Client: The target is the bleomycin resistance protein from Gammaproteobacteria.

Its sequence is: MSLRVVPELYCVDIDVSKHFYVDILGFSIKYQRPEEQFLFLTLDGVDLMLEGLNSEGRKWLTGDMNVPFGRGVNFQWDTNDIDNIYVRIQSLSPSSIYMELETKTYGCNDQLVTQKQFIVQDPNGYLFRFCEDS

The starting nanobody, numbered sequentially along its chain, is: QVQLVESGGGMVQPGGSLRLSCAASGFTFSRYHMSWVRRAPGKGPEWVSVISQFGIIISYADSVEGRFTISRDNAKNTLYLQMNSLKPEDTALYYCARLLNFINLDIDYWGQGTQVTVSS

Co-folded model of the target and the binder:
């Protein structure tokens, strides 16, 4: 079995976050516990957990939680369909675009690598960097 | 056909309160970050507050933090600014603004403004 990491993202409003990940980003709900404000989401091998910050139960917090959430972390999201994902998000939630789509070329050993990238901010502040190498 | 119409301004004594409203039309309000900007007599525009499209991420200029509260009602297409403990230096024309970008505060549409005057 392969090793994997599944982030758990705390949410100010679980219904707003659900709409963002499911309806805007296209995640599917693999499992949920609505009474605990908990969602396990999946999309193309990317798994995420969402949990309402004010739900009852044990929380794994490193300190006080002040919006925007996600300070000191961002998530790189590799894709081979970046242009279509960008157009989709720009159409459905243009204000979620944190950094517009850009193309950069850099050296990697003896080769040039071209990368397309844009950044999305979720309702709580978490940043996702969508990346595609060519 | 984007329209932003501010209201709620007026004259008030120092220490008083006012609530500004901005009615939005001609676009899907809930898809955009919004801001309040003010222009004092003889000065350029000054950023006051911003609120994200979902109402969760909020920021204030240092000069108003703790006294002003920005909010929005996406069901009513309305942006609000509750102003408490008003000072003479808050006297300005207050504009509702639609943001293109939360980070660099790019504004693409402004309202006409509503006057707030704080004096004895």
């Amino acid at each position: 079995m392969s090793l994997r990491v599944v982030p758990e993202l705390y949410c100010v409003d679980i219904d707003v976050s659900k709409h963002f990940y499911v309806d805007i980003l296209g995640f599917s709900i693999k499992y949920q516990r609505p009474e605990e404000q908990f969602l396990f989401l999946t999309l193309d091998g990317v798994d995420l957990m969402l949990e309402g910050l004010n739900s009852e139960g044990r929380k794994w917090l490193t300190g006080d939680m002040n919006v925007p959430f996600g300070r000191g972390v961002n998530f790189q999201w590799d894709t081979n369909d970046i242009d279509n994902i960008y157009v989709r998000i720009q159409s459905l939630s243009p204000s979620s675009i944190y950094m517009e789509l850009e193309t950069k070329t850099y050296g990697c050993n003896d080769q040039l690598v071209t990368q397309k990238q844009f950044i999305v901010q979720d309702p709580n502040g978490y940043l996702f960097r969508f990346c595609e190498d060519s | 056909q984007v329209q932003l119409v501010e209201s709620g301004g007026g004259m008030v004594q120092p220490g008083g309160s006012l609530r500004l409203s901005c009615a939005a039309s001609g676009f899907t309000f809930s898809r955009y970050h919004m801001s309040w900007v003010r222009r004092a007599p003889g000065k350029g525009p000054e950023w006051v507050s911003v609120i994200s499209q979902f109402g969760i991420i909020i920021s204030y200029a240092d000069s108003v933090e703790g006294r002003f509260t920005i909010s929005r009602d996406n069901a009513k297409n309305t942006l609000y600014l509750q102003m408490n403990s008003l000072k003479p230096e808050d006297t300005a024309l207050y504009y509702c603004a639609r943001l293109l970008n939360f980070i660099n505060l790019d504004i693409d549409y402004w309202g006409q403004g509503t006057q707030v005057t704080v004096s004895s």

Consultant: Every structure and binding outcome here comes from prediction, and none has been measured.

Client: The first trial is Ile56Arg, in the binder's CDR2. What happens?

Consultant: Predicted binding is weaker. Ile56 rests against the target's Val12, Val16 and Pro123, whereas the arginine variant cannot be placed reliably. A long, charged side chain probably suits that nonpolar patch poorly. The starting design remains the baseline.

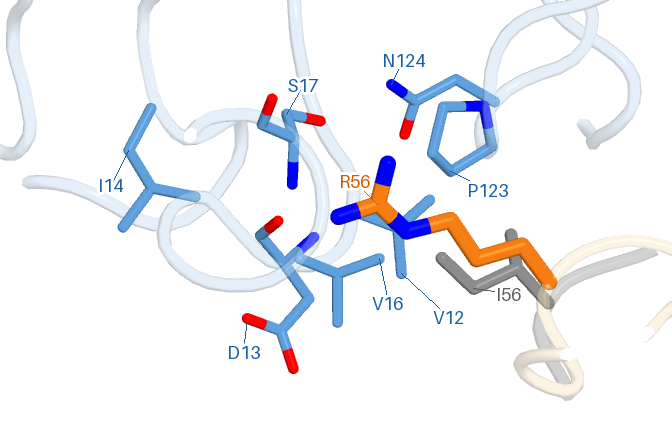
Ile56Arg overlaid on the earlier pose, with the old side chain gray, the new one orange and target residues, including Val12, Val16 and Pro123, blue. Throughout, dashed lines are the polar contacts of just the one model drawn; the discussion ignores those that don't recur across predictions.

Client: What about Ile56Val?

Consultant: This replacement is predicted to be deleterious, and no dependable binding geometry emerges. Valine keeps isoleucine's branching next to the backbone but is one carbon smaller, so it may not reach far enough across the same patch.

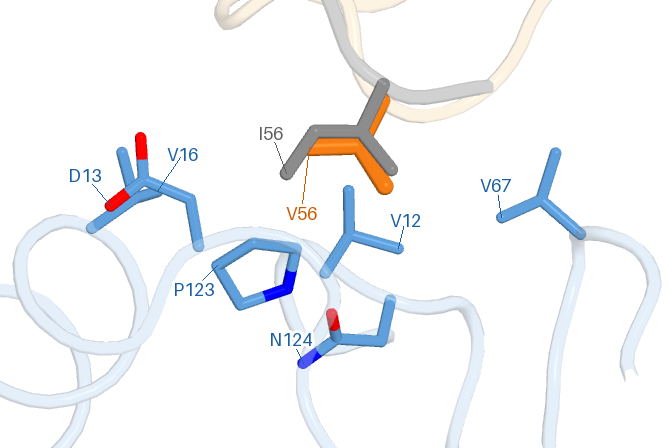
Ile56Val overlaid on the earlier pose, near target Val12, Val16 and Pro123.

Client: And Ile56Leu?

Consultant: Computed binding goes down, again with an uncertain placement. Leucine matches isoleucine in size and greasiness but branches one carbon farther out, which suggests that shape matters here as well as hydrophobicity. Ile56 stays.

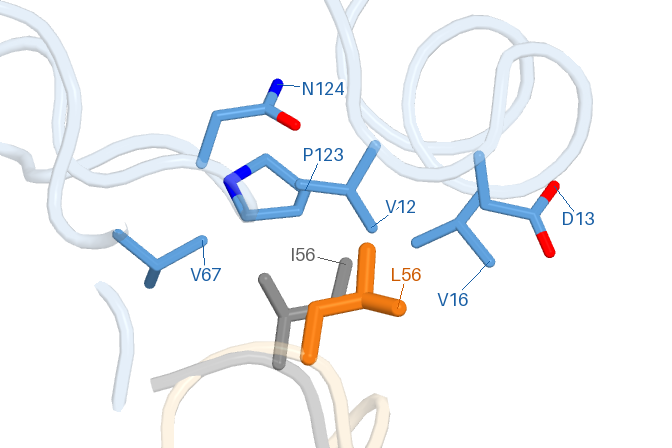
Ile56Leu with target Val12, Val16, Val67 and Pro123.

Client: How does Ile57Trp, next door in CDR2, fare?

Consultant: It is predicted to weaken binding. Ile57 lies against the target's Asn124, in a loop. The bulky indole may be hard to fit there, although the variant's position is too uncertain to show a clash.

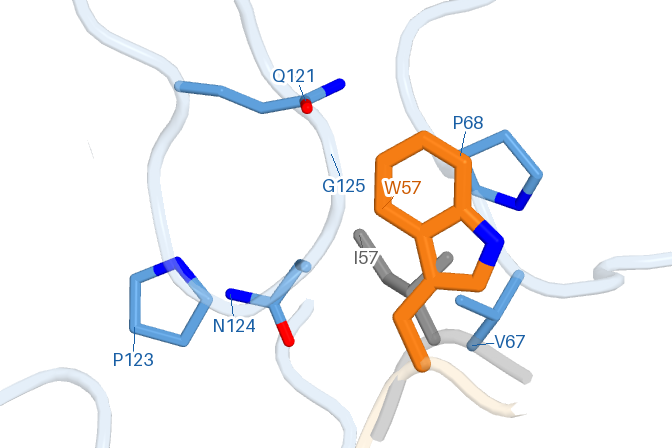
Ile57Trp with target Val67, Pro123 and Asn124.

Client: What does Asn101Gln do in CDR3?

Consultant: It is predicted to be neutral. Neither amide keeps a steady contact with the target, so the extra methylene seems to have little to gain or disturb. The baseline keeps Asn101.

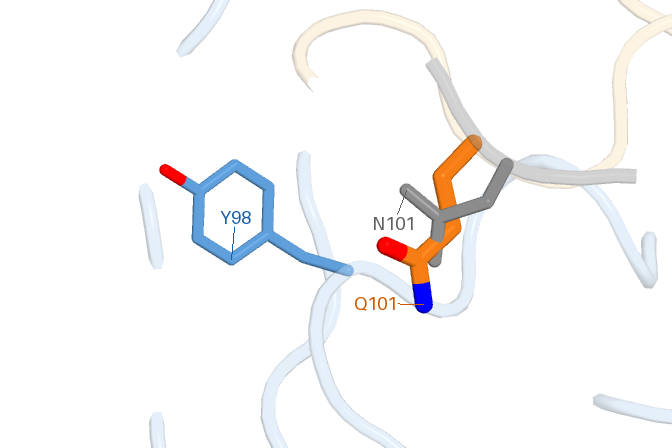
Asn101Gln with target Tyr98.

Client: Suppose Arg31Gln/Ile56Leu changes CDR1 and CDR2 together?

Consultant: The modelled interaction gets weaker. In the baseline, Arg31 hydrogen-bonds to the backbone of target Ser91 and Leu92, leans on Leu92 and Pro94, and bonds to Ser95 through its own backbone. The variant gives no trustworthy pose for comparison. Ile56Leu was already unfavorable alone, so the glutamine's effect is unclear.

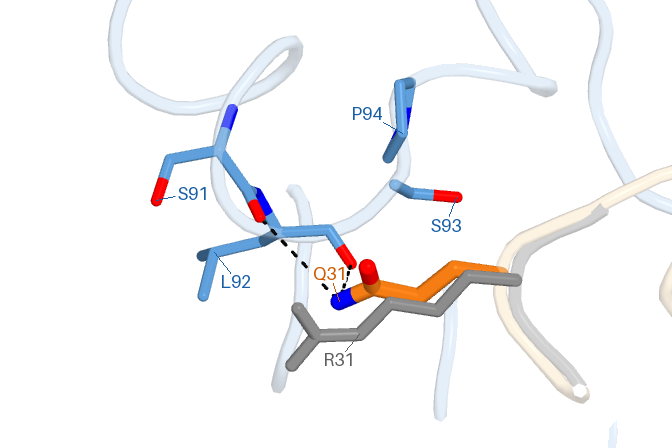
Arg31Gln with target Ser91, Leu92 and Pro94.

Client: What comes of Leu99Lys in the binder's CDR3?

Consultant: Predicted binding is about the same. The leucine only grazes target Ser95, and the lysine finds no lasting partner, so there is apparently little side-chain contact to lose. The replacement is not carried forward.

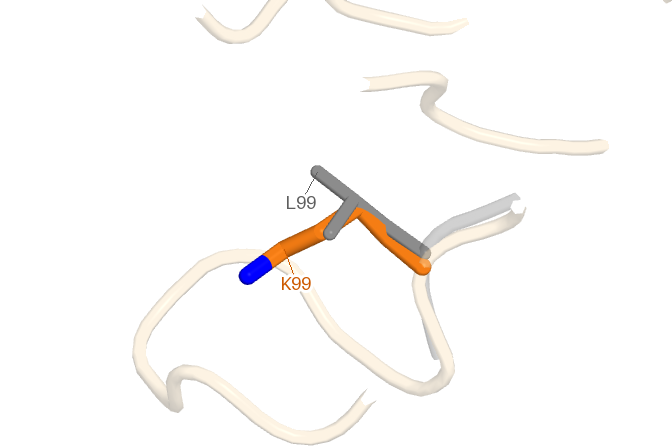
Leu99Lys, with no target residue near enough to draw.

Client: And Phe54Lys, in CDR2?

Consultant: Computed binding goes down. Phe54 nestles against the target's helical Val16 and Phe20 and its loop residue Pro123. Lysine puts a charge where an aromatic ring met nonpolar surface, which plausibly explains why the variant finds no convincing pose.

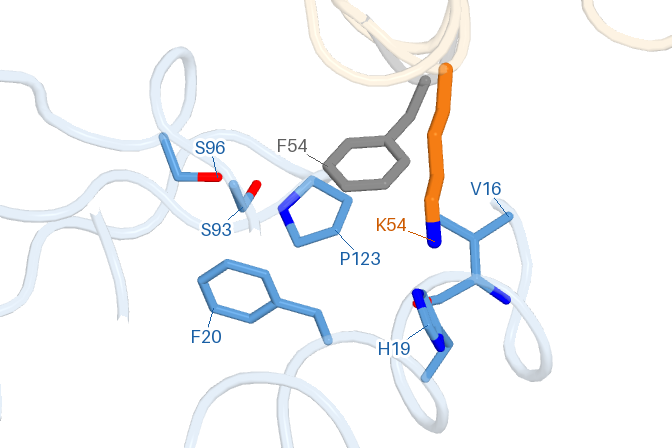
Phe54Lys overlaid on the earlier pose, near target Val16, Phe20 and Pro123.

Client: How about Phe54Ile?

Consultant: That is predicted to be deleterious too, and the binder's placement is unresolved. Isoleucine is nonpolar, so greasiness alone appears insufficient. The patch probably favors the reach and flat face of the ring, and Phe54 stays.

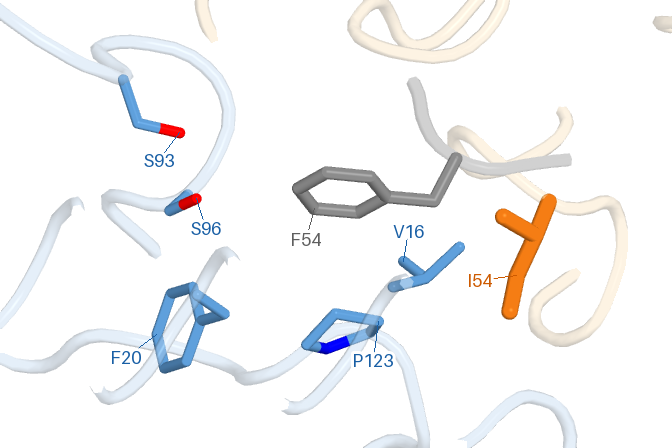
Phe54Ile with target Val16, Phe20 and Pro123.

Client: What is the result of Arg31Thr/Ile103Met, in CDR1 and CDR3?

Consultant: The pair is predicted to be neutral. Thr31 keeps the backbone hydrogen bond to target Ser95 but gives up arginine's other contacts, while Met103 lies against target Tyr98 as isoleucine did. The binder's Gln53 also loses its hydrogen bond to the backbone of target Ser96. Either those contacts matter little or something offsets their loss. The baseline is unchanged.

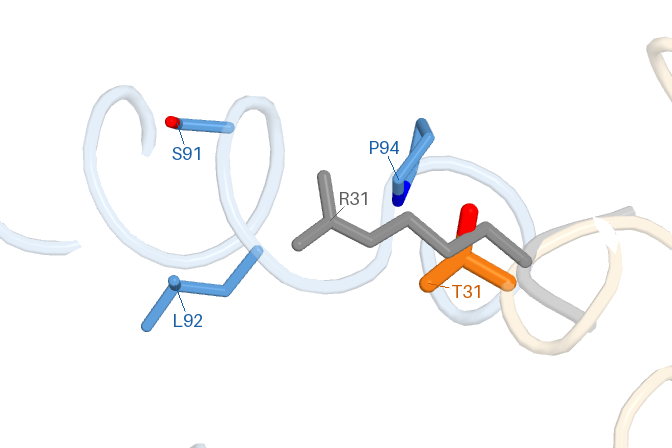
Arg31Thr with target Ser91, Leu92 and Pro94.

Client: Back at binder position 101, what does Asn101Asp do?

Consultant: It is predicted to weaken binding. Asn101 has no steady target contact and the variant has no reliable pose, so contacts don't explain this. Since glutamine was tolerated, the negative charge may be responsible.

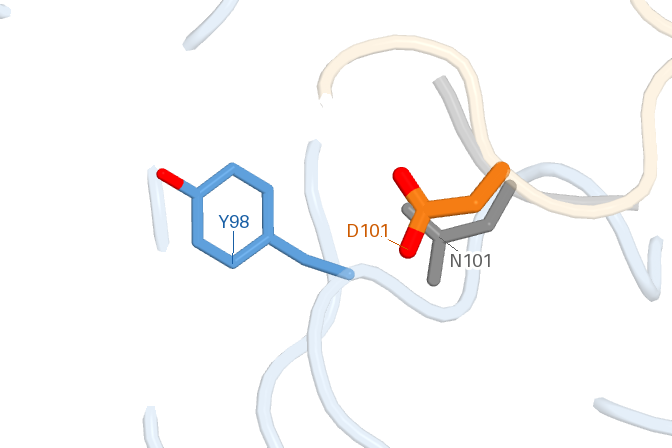
Asn101Asp overlaid on the earlier pose, near target Tyr98.

Client: And Asp106Arg, farther along CDR3?

Consultant: Predicted binding is stronger, and this variant becomes the baseline. Neither aspartate nor arginine holds a steady target contact in this comparison, but the binder's Ile103 now also touches target Met99. Reversing the charge may shift the loop or suit the nearby target surface better, though the contacts don't settle which.

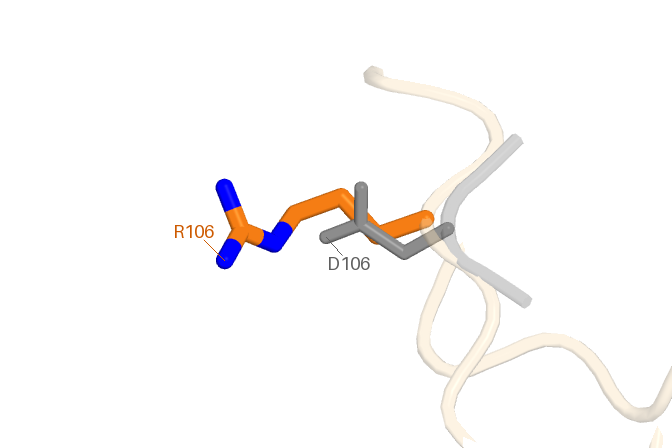
Asp106Arg, with no target residue close enough to be shown.

Client: With Arg106 in place, how does Ile56Tyr fare?

Consultant: The modelled interaction gets much weaker. In this baseline, Ile56 sits among target Val12, Val16, Val67 and Pro123. The tyrosine variant cannot be positioned with confidence, and its large ring and polar hydroxyl are probably a poor match for that nonpolar cluster.

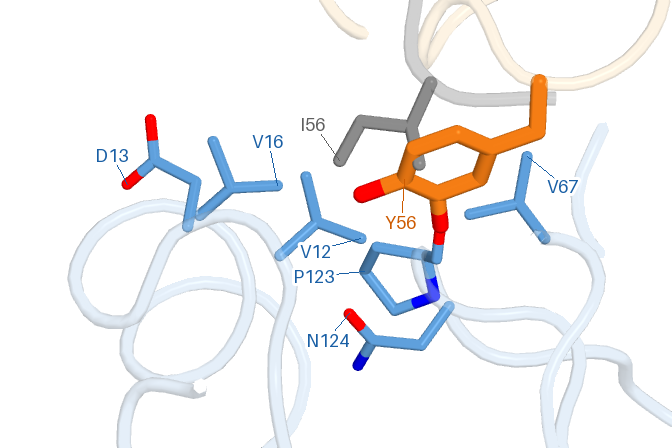
Ile56Tyr with target Val12, Val16, Val67 and Pro123.

Client: What about Ile56Leu on this baseline?

Consultant: Computed binding goes down. This time the leucine can be placed: it still meets target Val12, Val16 and Pro123 but misses Val67. That supports the idea that isoleucine's shape covers the patch better, and Ile56 is retained.

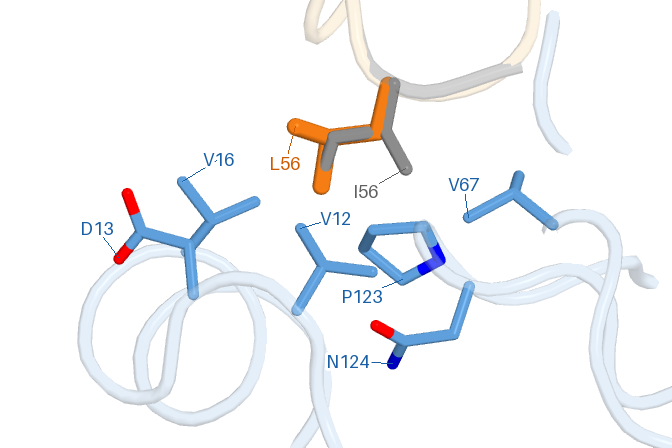
Ile56Leu beside target Val12, Val16, Val67 and Pro123.

Client: What happens with Ile103Pro in CDR3?

Consultant: It is predicted to be beneficial, so Pro103 joins Arg106 in the baseline. Proline stays against target Tyr98 but loses isoleucine's contact with Met99, so the contacts don't account for the gain. Its ring restricts the backbone and might steady a useful loop shape.

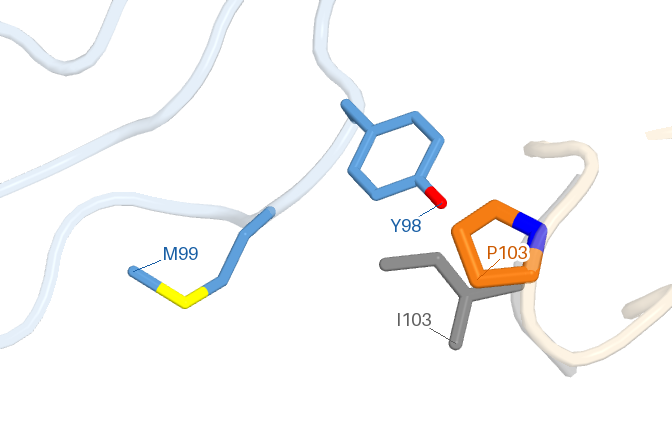
Ile103Pro with target Tyr98 and Met99.

Client: And the trial with Arg31Thr/Pro103Leu?

Consultant: Computed binding goes up, and both replacements enter the baseline. Thr31 drops arginine's contacts with target Ser91 and Leu92, yet keeps the packing against Pro94 and the backbone-to-backbone hydrogen bond with Ser95. Leu103 reaches both target Tyr98 and Met99, a nonpolar pairing that plausibly suits it. But isoleucine reached both as well, and neither replacement is tested alone, so neither can take the credit.

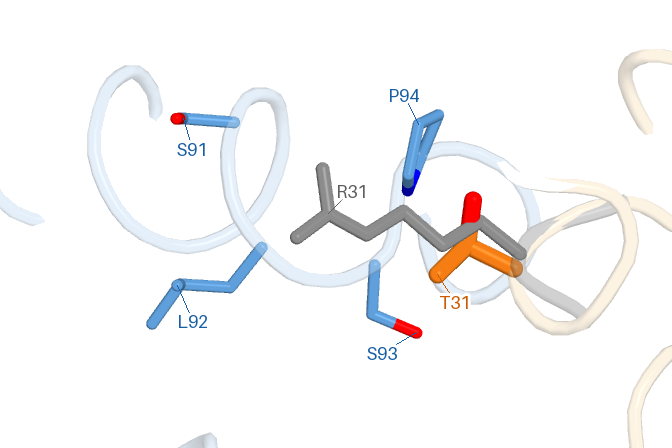
Arg31Thr with target Ser91, Leu92, Ser93 and Pro94.

Client: How does Thr31Asp/Ile57Val compare?

Consultant: Predicted binding is far weaker, and the baseline stands. There, Thr31 meets target Pro94 and Ser95, and Ile57 now rests on target Val67, whereas the variant has no credible bound arrangement. A charge beside Pro94 could be costly, and valine could fall short of Val67, but the two effects cannot be separated.

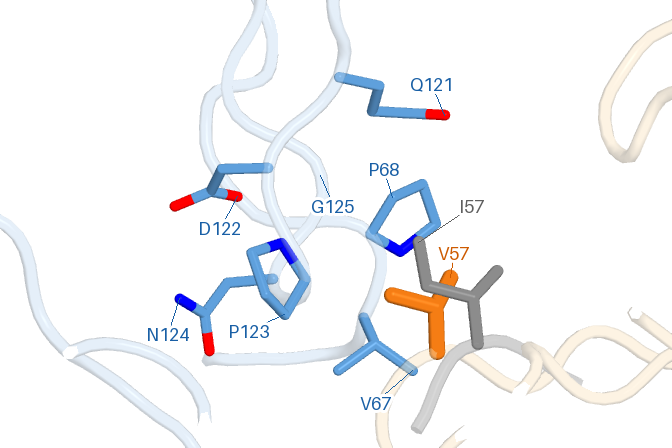
Ile57Val with target Val67, Pro68, Pro123 and Asn124.

Client: What about Leu100Val/Leu103Phe, both in the binder's CDR3?

Consultant: The pair is predicted to be strongly deleterious and is not kept. Leu100 lightly brushes target Pro94, Ser95 and Ile97, while valine makes no consistent contact. Phe103 keeps target Tyr98 but trades Met99 for Gln121. In CDR1, Thr31 and His33 lose their backbone hydrogen bonds to target Ser95, and Tyr32 comes off Pro94. Changing CDR3 thus seems to unseat the neighboring loop, though either replacement, or both, could be the cause.

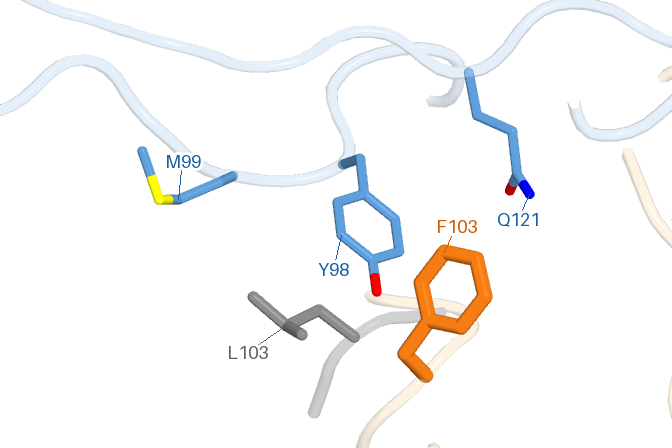
Leu103Phe with target Tyr98, Met99 and Gln121.

Client: Which design is best overall?

Consultant: The one carrying Arg31Thr/Ile103Leu/Asp106Arg. Its predicted binding is far stronger than the starting design's, and its interface is modelled with moderate confidence.

Its sequence is: QVQLVESGGGMVQPGGSLRLSCAASGFTFSTYHMSWVRRAPGKGPEWVSVISQFGIIISYADSVEGRFTISRDNAKNTLYLQMNSLKPEDTALYYCARLLNFLNLRIDYWGQGTQVTVSS

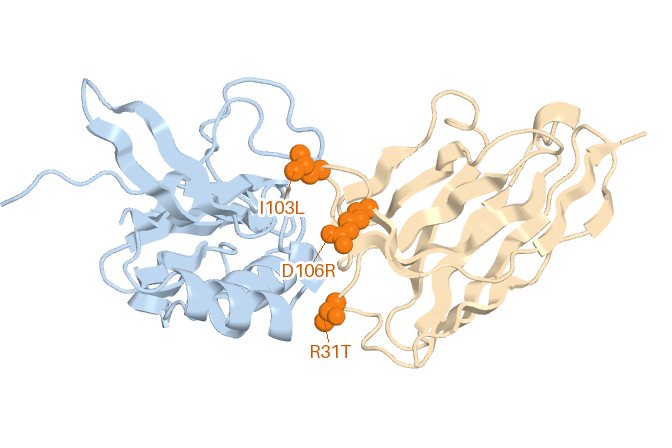
The whole final complex, with the target pale blue, the binder pale orange and the side chains that differ from the start as orange spheres.

Client: So what does this target want from a binder?

Consultant: The predictions favor closely fitted nonpolar side chains in CDR2. That means an aromatic Phe54 against target Val16, Phe20 and Pro123, Ile56 against Val12, Val16, Val67 and Pro123, and Ile57 against Val67. Beside them, the binder's Gln53 offers a polar amide to target Ser93.

They also favor keeping CDR1 seated on target Pro94 and Ser95. The binder's Thr31 and Tyr32 cover the proline, while Thr31, His33 and the backbone of CDR3's Leu99 hydrogen-bond with the serine. Much of that bonding uses backbone atoms, which may be why a small, uncharged residue can serve at position 31.

In CDR3, the preferred design sets an aliphatic Leu103 against target Tyr98 and Met99, with the binder's uncharged Asn101 also touching Tyr98. Its Arg106 forms a salt bridge with target Glu100, a contact not evident when the arginine first came in.

The predictions argue against lysine or isoleucine at binder position 54, even conservative departures from Ile56, tryptophan at 57 and a negative charge at 101. They also strongly disfavor Thr31Asp/Ile57Val and Leu100Val/Leu103Phe, each judged only as a pair.